Designing a minibinder for a putative pre-16S rRNA nuclease

A loop tryptophan marked this site on the putative pre-16S rRNA nuclease of Heliobacterium modesticaldum, alongside a helical surface of aliphatic and charged side chains. All structures and binding effects here were computed, not measured.

Target sequence: MRIMGLDVGDKTIGVAVSDLMGWTAQGVATIRRSRLAADLEHLRELVKTYEVERIVCGLPRNMNGTYGPRAEGIRKFGSLVEKKLNIPVDYWDERLTTVAAQKTLIAGDLSRAKRKQVVDKLAAVLILQNYMDAKAHLAAKEQSKETSE

Starting binder, 93 residues: SEEKKEVMKKIELYLDFLKNLLDKFIERVDDEDIRAIAELLKTIVEKRQKSIRRVAEEITVEELEELFEILKKQNKEQFKELYEEYERAKRSQ

Modelled complex:
């Protein structure tokens, strides 16, 4: 079944989904945020379309390694997604440092809505791909441990 | 198996080719937004390459071939989006 990756921003949400085997991620949408109910309904449609069973949200850190208001907002949004869509939500943190730096380089020309949509989708792909890679690594480690036992 | 090693070799050459293509594009493009999109795409290709190396040991050669077709489709779509954004940036200047 599929996992959905989210890059949750103030104005947009980048969306990626895994393939059915959980091997790789693809960008599928950028949601332009409006009212919370409308945002959640867009996500509900995507969850249904791709038969998503788990969501992972990227979680940024401040430069000093602490979580700030942006991370708190994402946790709050993720909690609402989990409650309203009845789907488990995980958080993934490592990806956001690299992605945040790249998005900052682009921030000077955000007047191009199409470019922003591509960036948001690619950010969501990176979040989801890193999550799947980490899970595959942990699964391989557990399998080696069981064989040794 | 020898079949799996051969398929994996093809995948590695393909992904290395894409990274090299992106490196050359990044080097030549003047638009910082387009360069940043290309840098993101290169990072994705690098991550996919690492992921498939890990997965290859745990799947059959038939599954690896299927994954190769998925990767080709996804990369083609993403490179097309980059090219379209690049063309739009050129027209706007």
């Amino acid at each position: 079944m599929r996992i959905m990756g989210l890059d949750v921003g103030d104005k947009t949400i980048g969306v990626a989904v895994s393939d059915l085997m959980g091997w790789t991620a693809q960008g599928v949408a950028t949601i332009r945020r409006s009212r919370l109910a409308a945002d959640l309904e867009h996500l509900r449609e995507l969850v249904k379309t791709y038969e998503v069973e788990r969501i992972v949200c990227g979680l940024p850190r401040n430069m000093n390694g602490t979580y700030g208001p942006r991370a708190e907002g994402i946790r709050k949004f993720g909690s609402l997604v989990e409650k309203k869509l009845n789907i488990p939500v995980d958080y993934w943190d490592e990806r956001l440092t690299t992605v945040a730096a790249q998005k900052t380089l682009i921030a000077g020309d955000l007047s191009r809505a199409k470019r922003k949509q591509v960036v948001d989708k690619l950010a969501a792909v990176l979040i989801l791909q890193n999550y799947m890679d980490a899970k595959a690594h942990l699964a391989a480690k557990e399998q080696s441990k069981e064989t040794s036992e | 198996s020898e079949e799996k090693k051969e398929v994996m070799k093809k995948i590695e050459l393909y992904l290395d080719f894409l990274k090299n293509l992106l490196d050359k594009f990044i080097e030549r493009v003047d638009d910082e937004d387009i360069r940043a999109i290309a840098e993101l795409l290169k990072t994705i290709v690098e991550k996919r390459q690492k992921s498939i190396r890990r997965v290859a040991e745990e799947i059959t050669v038939e599954e690896l071939e299927e994954l190769f077709e998925i990767l080709k489709k996804q990369n083609k779509e993403q490179f097309k989006e980059l090219y379209e954004e690049y063309e739009r940036a050129k027209r706007s200047q």

The binder met the target mainly through its second and third helices. Each trial altered the incumbent, the best design so far, and its changes were carried forward only if they improved on it. All changes were to the binder.

Trial 1 made A36Y and V55I. In helix 2, Ala36 had rested against target Ile106, and Val55 had grazed target Trp23. The pair was predicted to be strongly unfavorable for binding. No reliable pose emerged, so neither larger side chain could be singled out.

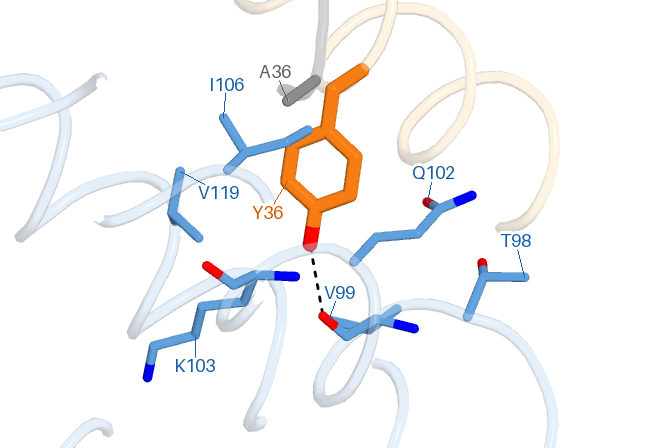
A36Y near target Gln102 and Ile106, with the old side chain gray, the new one orange and target residues blue. Dashes in these pictures mark polar contacts in a single prediction; the description keeps to bonds found in a majority of the models.

Trial 2 made L67Q and S92A in helix 3. Leu67 had packed against target Trp23, while Ser92 had no lasting contact. In a word, predicted binding was worse. Gln67 kept Trp23 and hydrogen-bonded to target Asp19, but binder Leu71 lost target Thr24 and binder Glu85 lost target Val118. The new bond may not have repaid the lost packing.

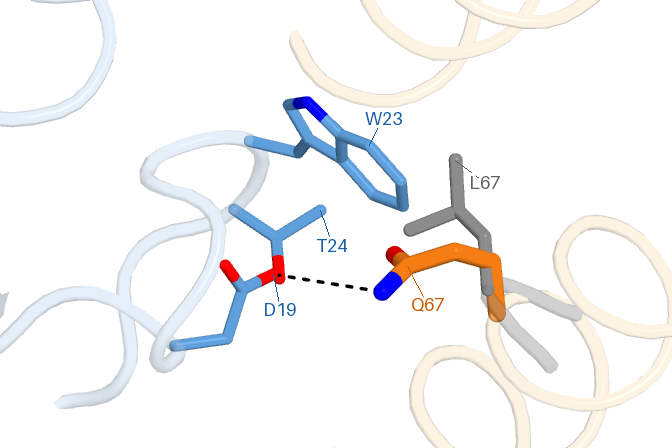
L67Q with target Asp19, Trp23 and Thr24.

Trial 3 made L40V and E85S. Leu40, in helix 2, had lain against target Gln102, Val119 and Leu122, and Glu85, in helix 3, against target Lys114 and Val118. The model showed a large loss for binding. The binder could not be placed reliably. Valine may have been too short for this largely nonpolar patch.

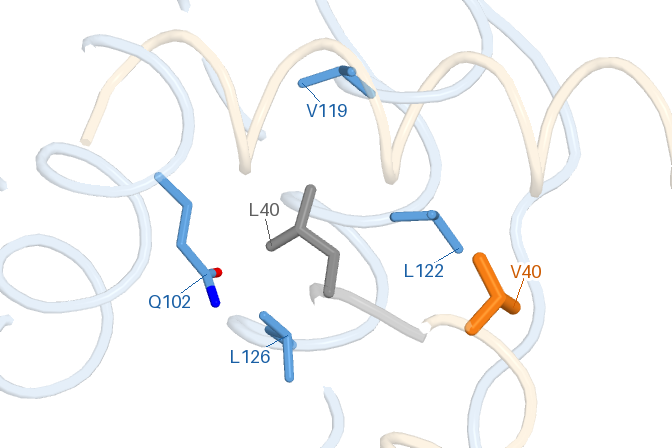
L40V laid onto the earlier pose, with target Gln102, Val119 and Leu122.

Trial 4 made I70A and E85Q in helix 3. Ile70 had brushed target Asp19 and Thr24, and Glu85 had packed against target Lys114 and Val118. Incorporating both was predicted to reduce affinity sharply. Without a dependable pose, the cause remained open.

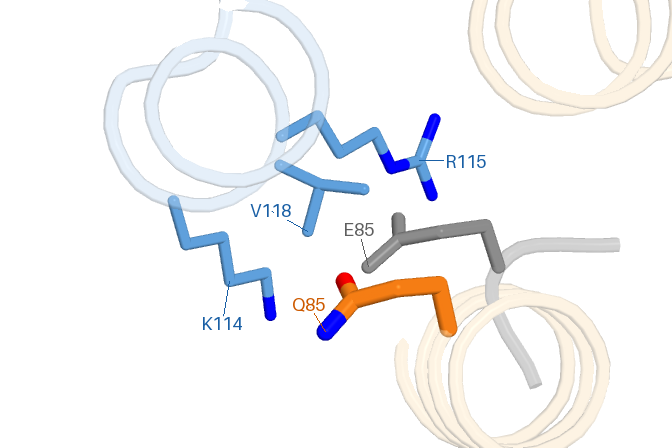
E85Q with target Lys114, Arg115 and Val118.

Trial 5 made E58K and Q78E. Glu58, in helix 2, had skimmed target Ala140, and Gln78, in helix 3, had lightly touched target Gln26, Gly27, Leu122 and Val125. The pair was computed to be highly unfavorable. The pose became uncertain. A carboxylate beside leucine and valine may have been costly to shield from water.

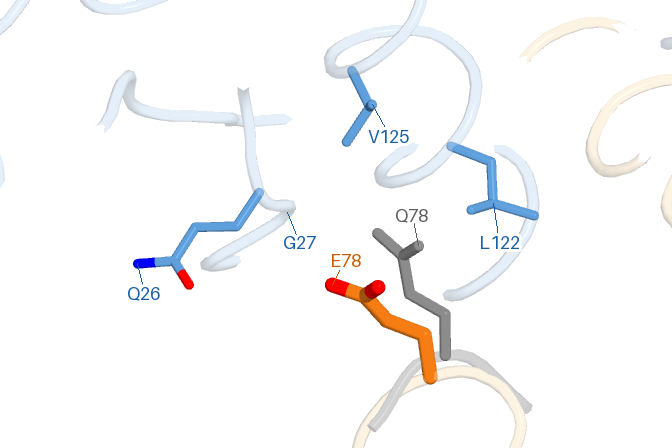
Q78E laid onto the earlier pose, with target Gln26, Leu122 and Val125.

Trial 6 made L40Y and S51L in helix 2. Leu40 had contacted target Gln102, Val119 and Leu122, and Ser51 had hydrogen-bonded to target Asp133. Predicted binding was, in short, much worse. No convincing complex formed. Together with trial 3, this suggested a size preference at position 40, though neither trial isolated it.

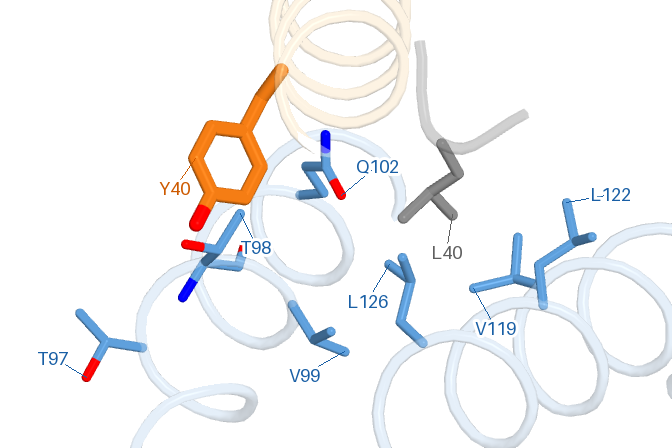
L40Y laid onto the earlier pose, with target Gln102, Val119 and Leu122.

Trial 7 made D31R and Q74N. Asp31, in a loop, had formed a salt bridge with target Arg115. Gln74, in helix 3, had hydrogen-bonded to target Thr24 and leaned on target Gln26. The result was a heavy predicted loss. No trustworthy pose remained. Arginine could have repelled Arg115, and asparagine could have fallen short of Thr24.

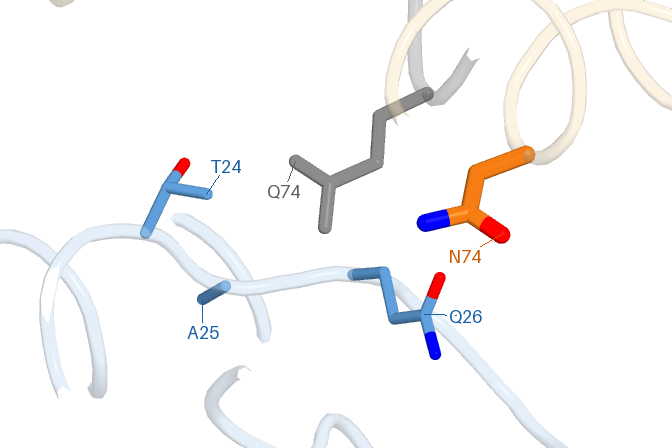
Q74N laid onto the earlier pose, with target Thr24, Ala25 and Gln26.

Trial 8 made E58H and E63N. Glu58 had grazed target Ala140, and Glu63, in helix 3, had packed against target Trp23. Adding them was expected to lower affinity greatly. The placement was unreliable, and the old contacts offered little explanation.

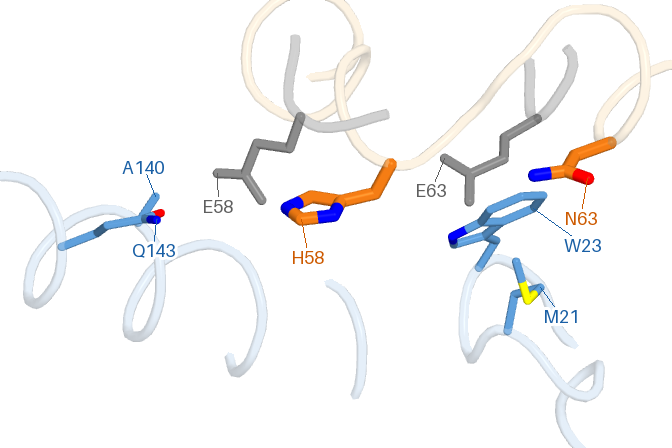
E63N and E58H laid onto the earlier pose, with target Met21, Trp23 and Ala140.

Trial 9 made R54H and R88M. Arg54, in helix 2, had brushed target Asp133 and His137, while Arg88, in helix 3, had lain against the like-charged target Lys114. The pair was modelled as very unfavorable. No clear pose was found. Losing a positive charge near Asp133 may have outweighed any relief near Lys114.

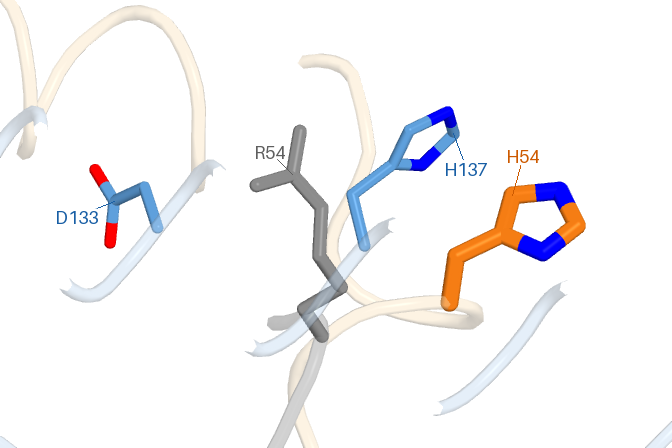
R54H laid onto the earlier pose, with target Asp133 and His137.

Trial 10 made S51V and V55K. Ser51 had hydrogen-bonded to target Asp133, and Val55 had only grazed target Trp23. In a word, predicted binding was better, and this became the incumbent. Both new residues packed against Trp23, and binder Arg88 reached target Ser111. Valine and the hydrocarbon stem of lysine plausibly covered the indole ring better. That apparently outweighed the lost hydrogen bond and lost packing by binder Ala36, Leu71 and Glu85.

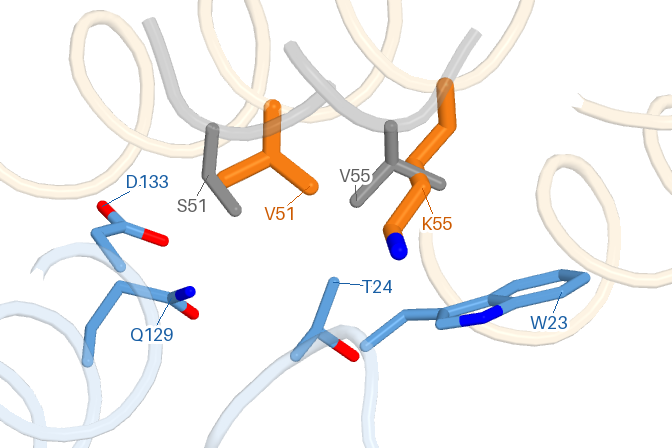
S51V and V55K with target Trp23 and Asp133.

Trial 11 made E77S and E85D in helix 3. Glu77 had no lasting contact, and Glu85 had now packed against target Lys114 and Arg115. The model showed a large loss. Ser77 stayed clear of the target, while Asp85 merely brushed target Arg115 and Val118. Binder Ile37 lost Val118, and binder Arg88 lost target Ser111. Both new residues favor helices less than glutamate does, which may have unsettled helix 3.

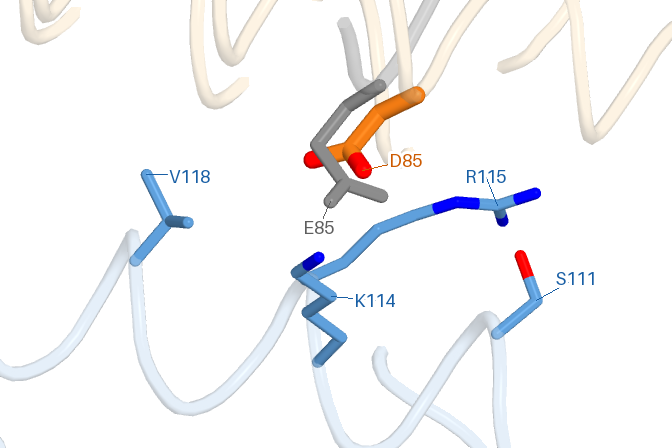
E85D with target Lys114, Arg115 and Val118.

Trial 12 made K55V and E66K. Lys55 had packed against target Trp23, and Glu66, in helix 3, against target Met21. Incorporating them was predicted to cut affinity steeply. No dependable pose resulted. Restoring valine may have uncovered part of Trp23, though the charge reversal could equally have mattered.

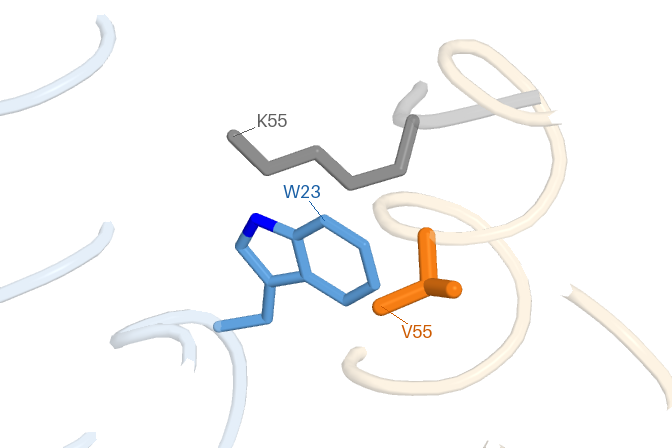
K55V laid onto the earlier pose, with target Trp23.

Trial 13 made L67K and R88D. Leu67 had rested on target Trp23, and Arg88 had touched target Ser111 close to target Lys114. The pair was predicted to be favorable, and both joined the incumbent. Lys67 packed against target Met21, Trp23 and Thr24, hydrogen-bonded to Thr24 and formed a salt bridge with target Asp19. Asp88 hydrogen-bonded to Ser111, and binder Arg48 gained packing with Thr24. Lysine apparently offered both a nonpolar stem and a charge that leucine and glutamine lacked, while aspartate removed a likely repulsion. The credit could not be divided.

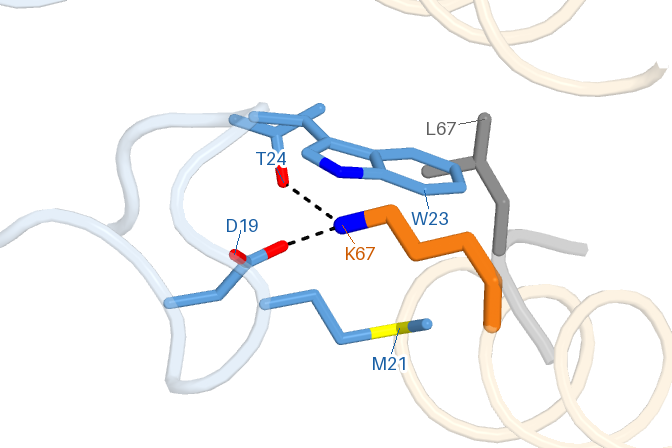
L67K with target Asp19, Met21, Trp23 and Thr24.

Trial 14 made K55V and Q78E. Lys55 had lain on target Trp23, and Gln78 had now packed against target Leu122. Put briefly, predicted binding was far worse. The pose was again uncertain. Each change had already appeared in a poorly ranked pair, leaving both suspect.

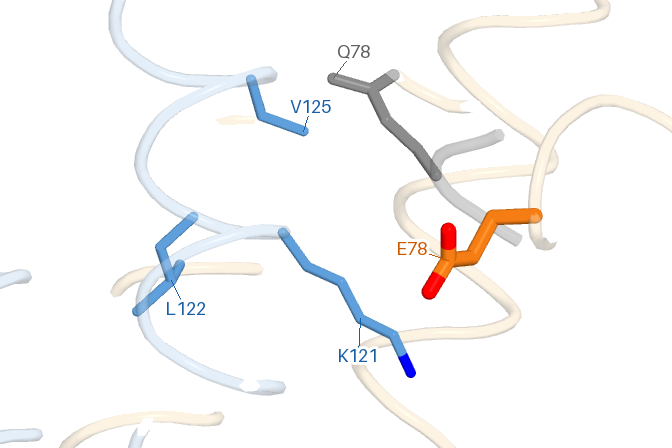
Q78E with target Lys121, Leu122 and Val125.

Trial 15 made I44W and K55I. Ile44, in helix 2, had nestled against target Leu122, Val125 and Leu126, and Lys55 against target Trp23. This was a major computed loss. No reliable complex emerged. Tryptophan probably crowded a patch that isoleucine already filled, though Lys55 was lost too.

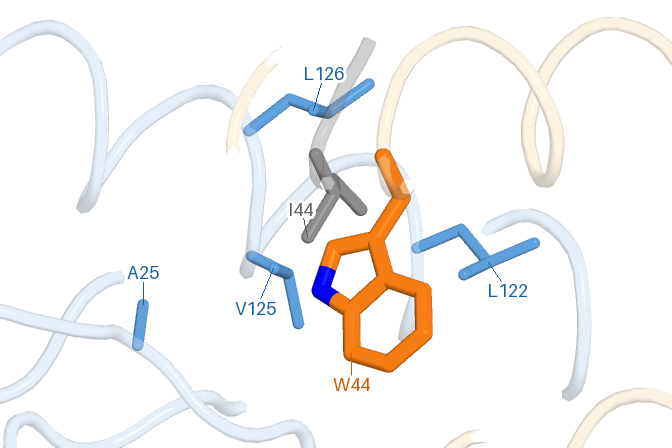
I44W laid onto the earlier pose, with target Leu122, Val125 and Leu126.

Trial 16 made K55Y and K67H. Both lysines had packed against target Trp23, and Lys67 had also engaged target Asp19, Met21 and Thr24. The two rings were expected to reduce affinity substantially. The binder took a different pose, with both still on Trp23 and His67 on Met21. The links to Asp19 and Thr24 were gone, perhaps because histidine is shorter and mostly uncharged.

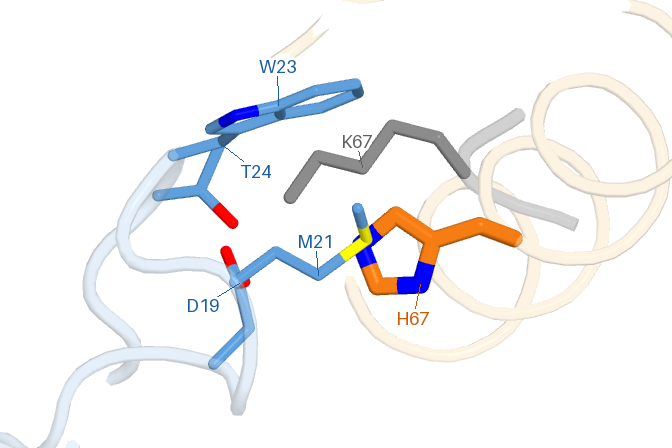
K67H with target Asp19, Met21, Trp23 and Thr24.

Trial 17 made A36F and E85A. Ala36 had by now no steady contact, and Glu85 had packed against target Lys114, Arg115 and Val118. The pair was predicted to be favorable, and both were kept. Phe36 packed against target Thr98, Val99, Gln102 and Val119, while Ala85 only skimmed its old neighbors. Binder Asp33 gained a hydrogen bond to Gln102, binder Ile34 and Glu81 gained packing with target Arg115 and Lys121 respectively, and binder Thr43 lost target Leu126. The ring plausibly filled unused surface, and alanine may have supported helix 3. Why tyrosine had fared differently was unclear, since its partner change and background also differed.

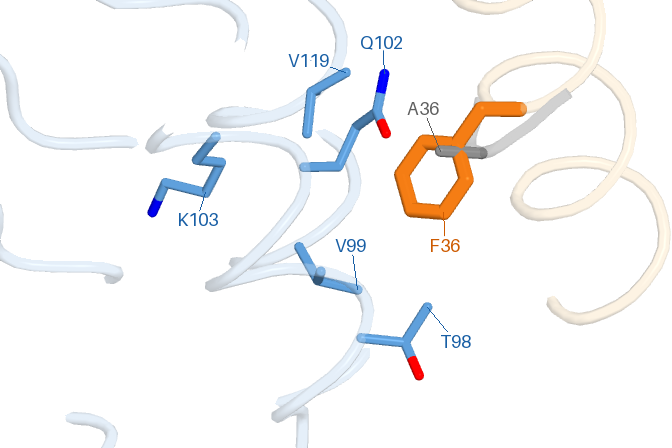
A36F with target Thr98, Val99, Gln102 and Val119.

This design was the best overall, carrying A36F, S51V, V55K, L67K, E85A and R88D. Its modelled interface was confident, and its predicted binding was far better than the start's.

Final binder: SEEKKEVMKKIELYLDFLKNLLDKFIERVDDEDIRFIAELLKTIVEKRQKVIRRKAEEITVEELEEKFEILKKQNKEQFKELYEAYEDAKRSQ

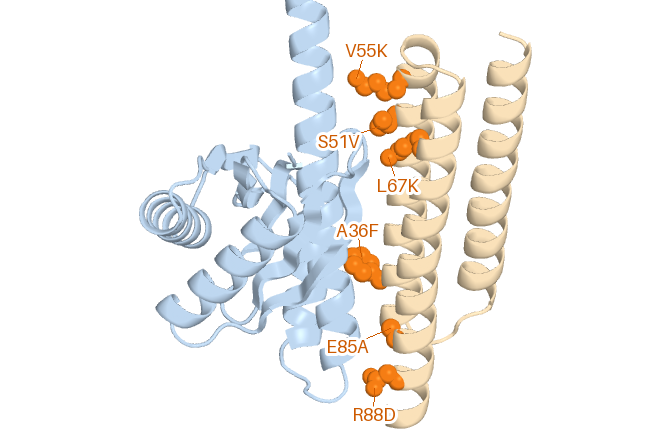
The final complex, with the target pale blue, the binder pale orange and side chains that differ from the start as orange spheres.

The predictions favored surrounding target Trp23 with aliphatic side chains and lysine stems: binder Val51, Ile52, Lys55, Ile59 and Lys67, the last also reaching target Asp19. On the target's helices, they favored binder Phe36 beside Val99 and Val119, with medium-sized aliphatic residues at binder positions 37, 40 and 44 covering Val118, Val119, Leu122, Val125 and Leu126.

Around the edge, the favored design matched charges. Binder Asp31 and Asp33 met target Arg115, binder Glu81 met target Lys121, binder Asp88 lay against target Lys114, and binder Arg54 met target Asp133. Binder Lys47, Arg48 and Gln74 hydrogen-bonded to target Asn130, the Ala25 backbone and Thr24, respectively.

The predictions argued against resizing binder Leu40, enlarging Ile44, shortening Gln74, replacing Lys55 or Lys67, and placing a positive charge at 31 or a negative one at 78. At 85, alanine was accepted, whereas serine, glutamine and aspartate appeared only in poorly ranked designs. Because changes always came in pairs, each single-position preference remained an inference.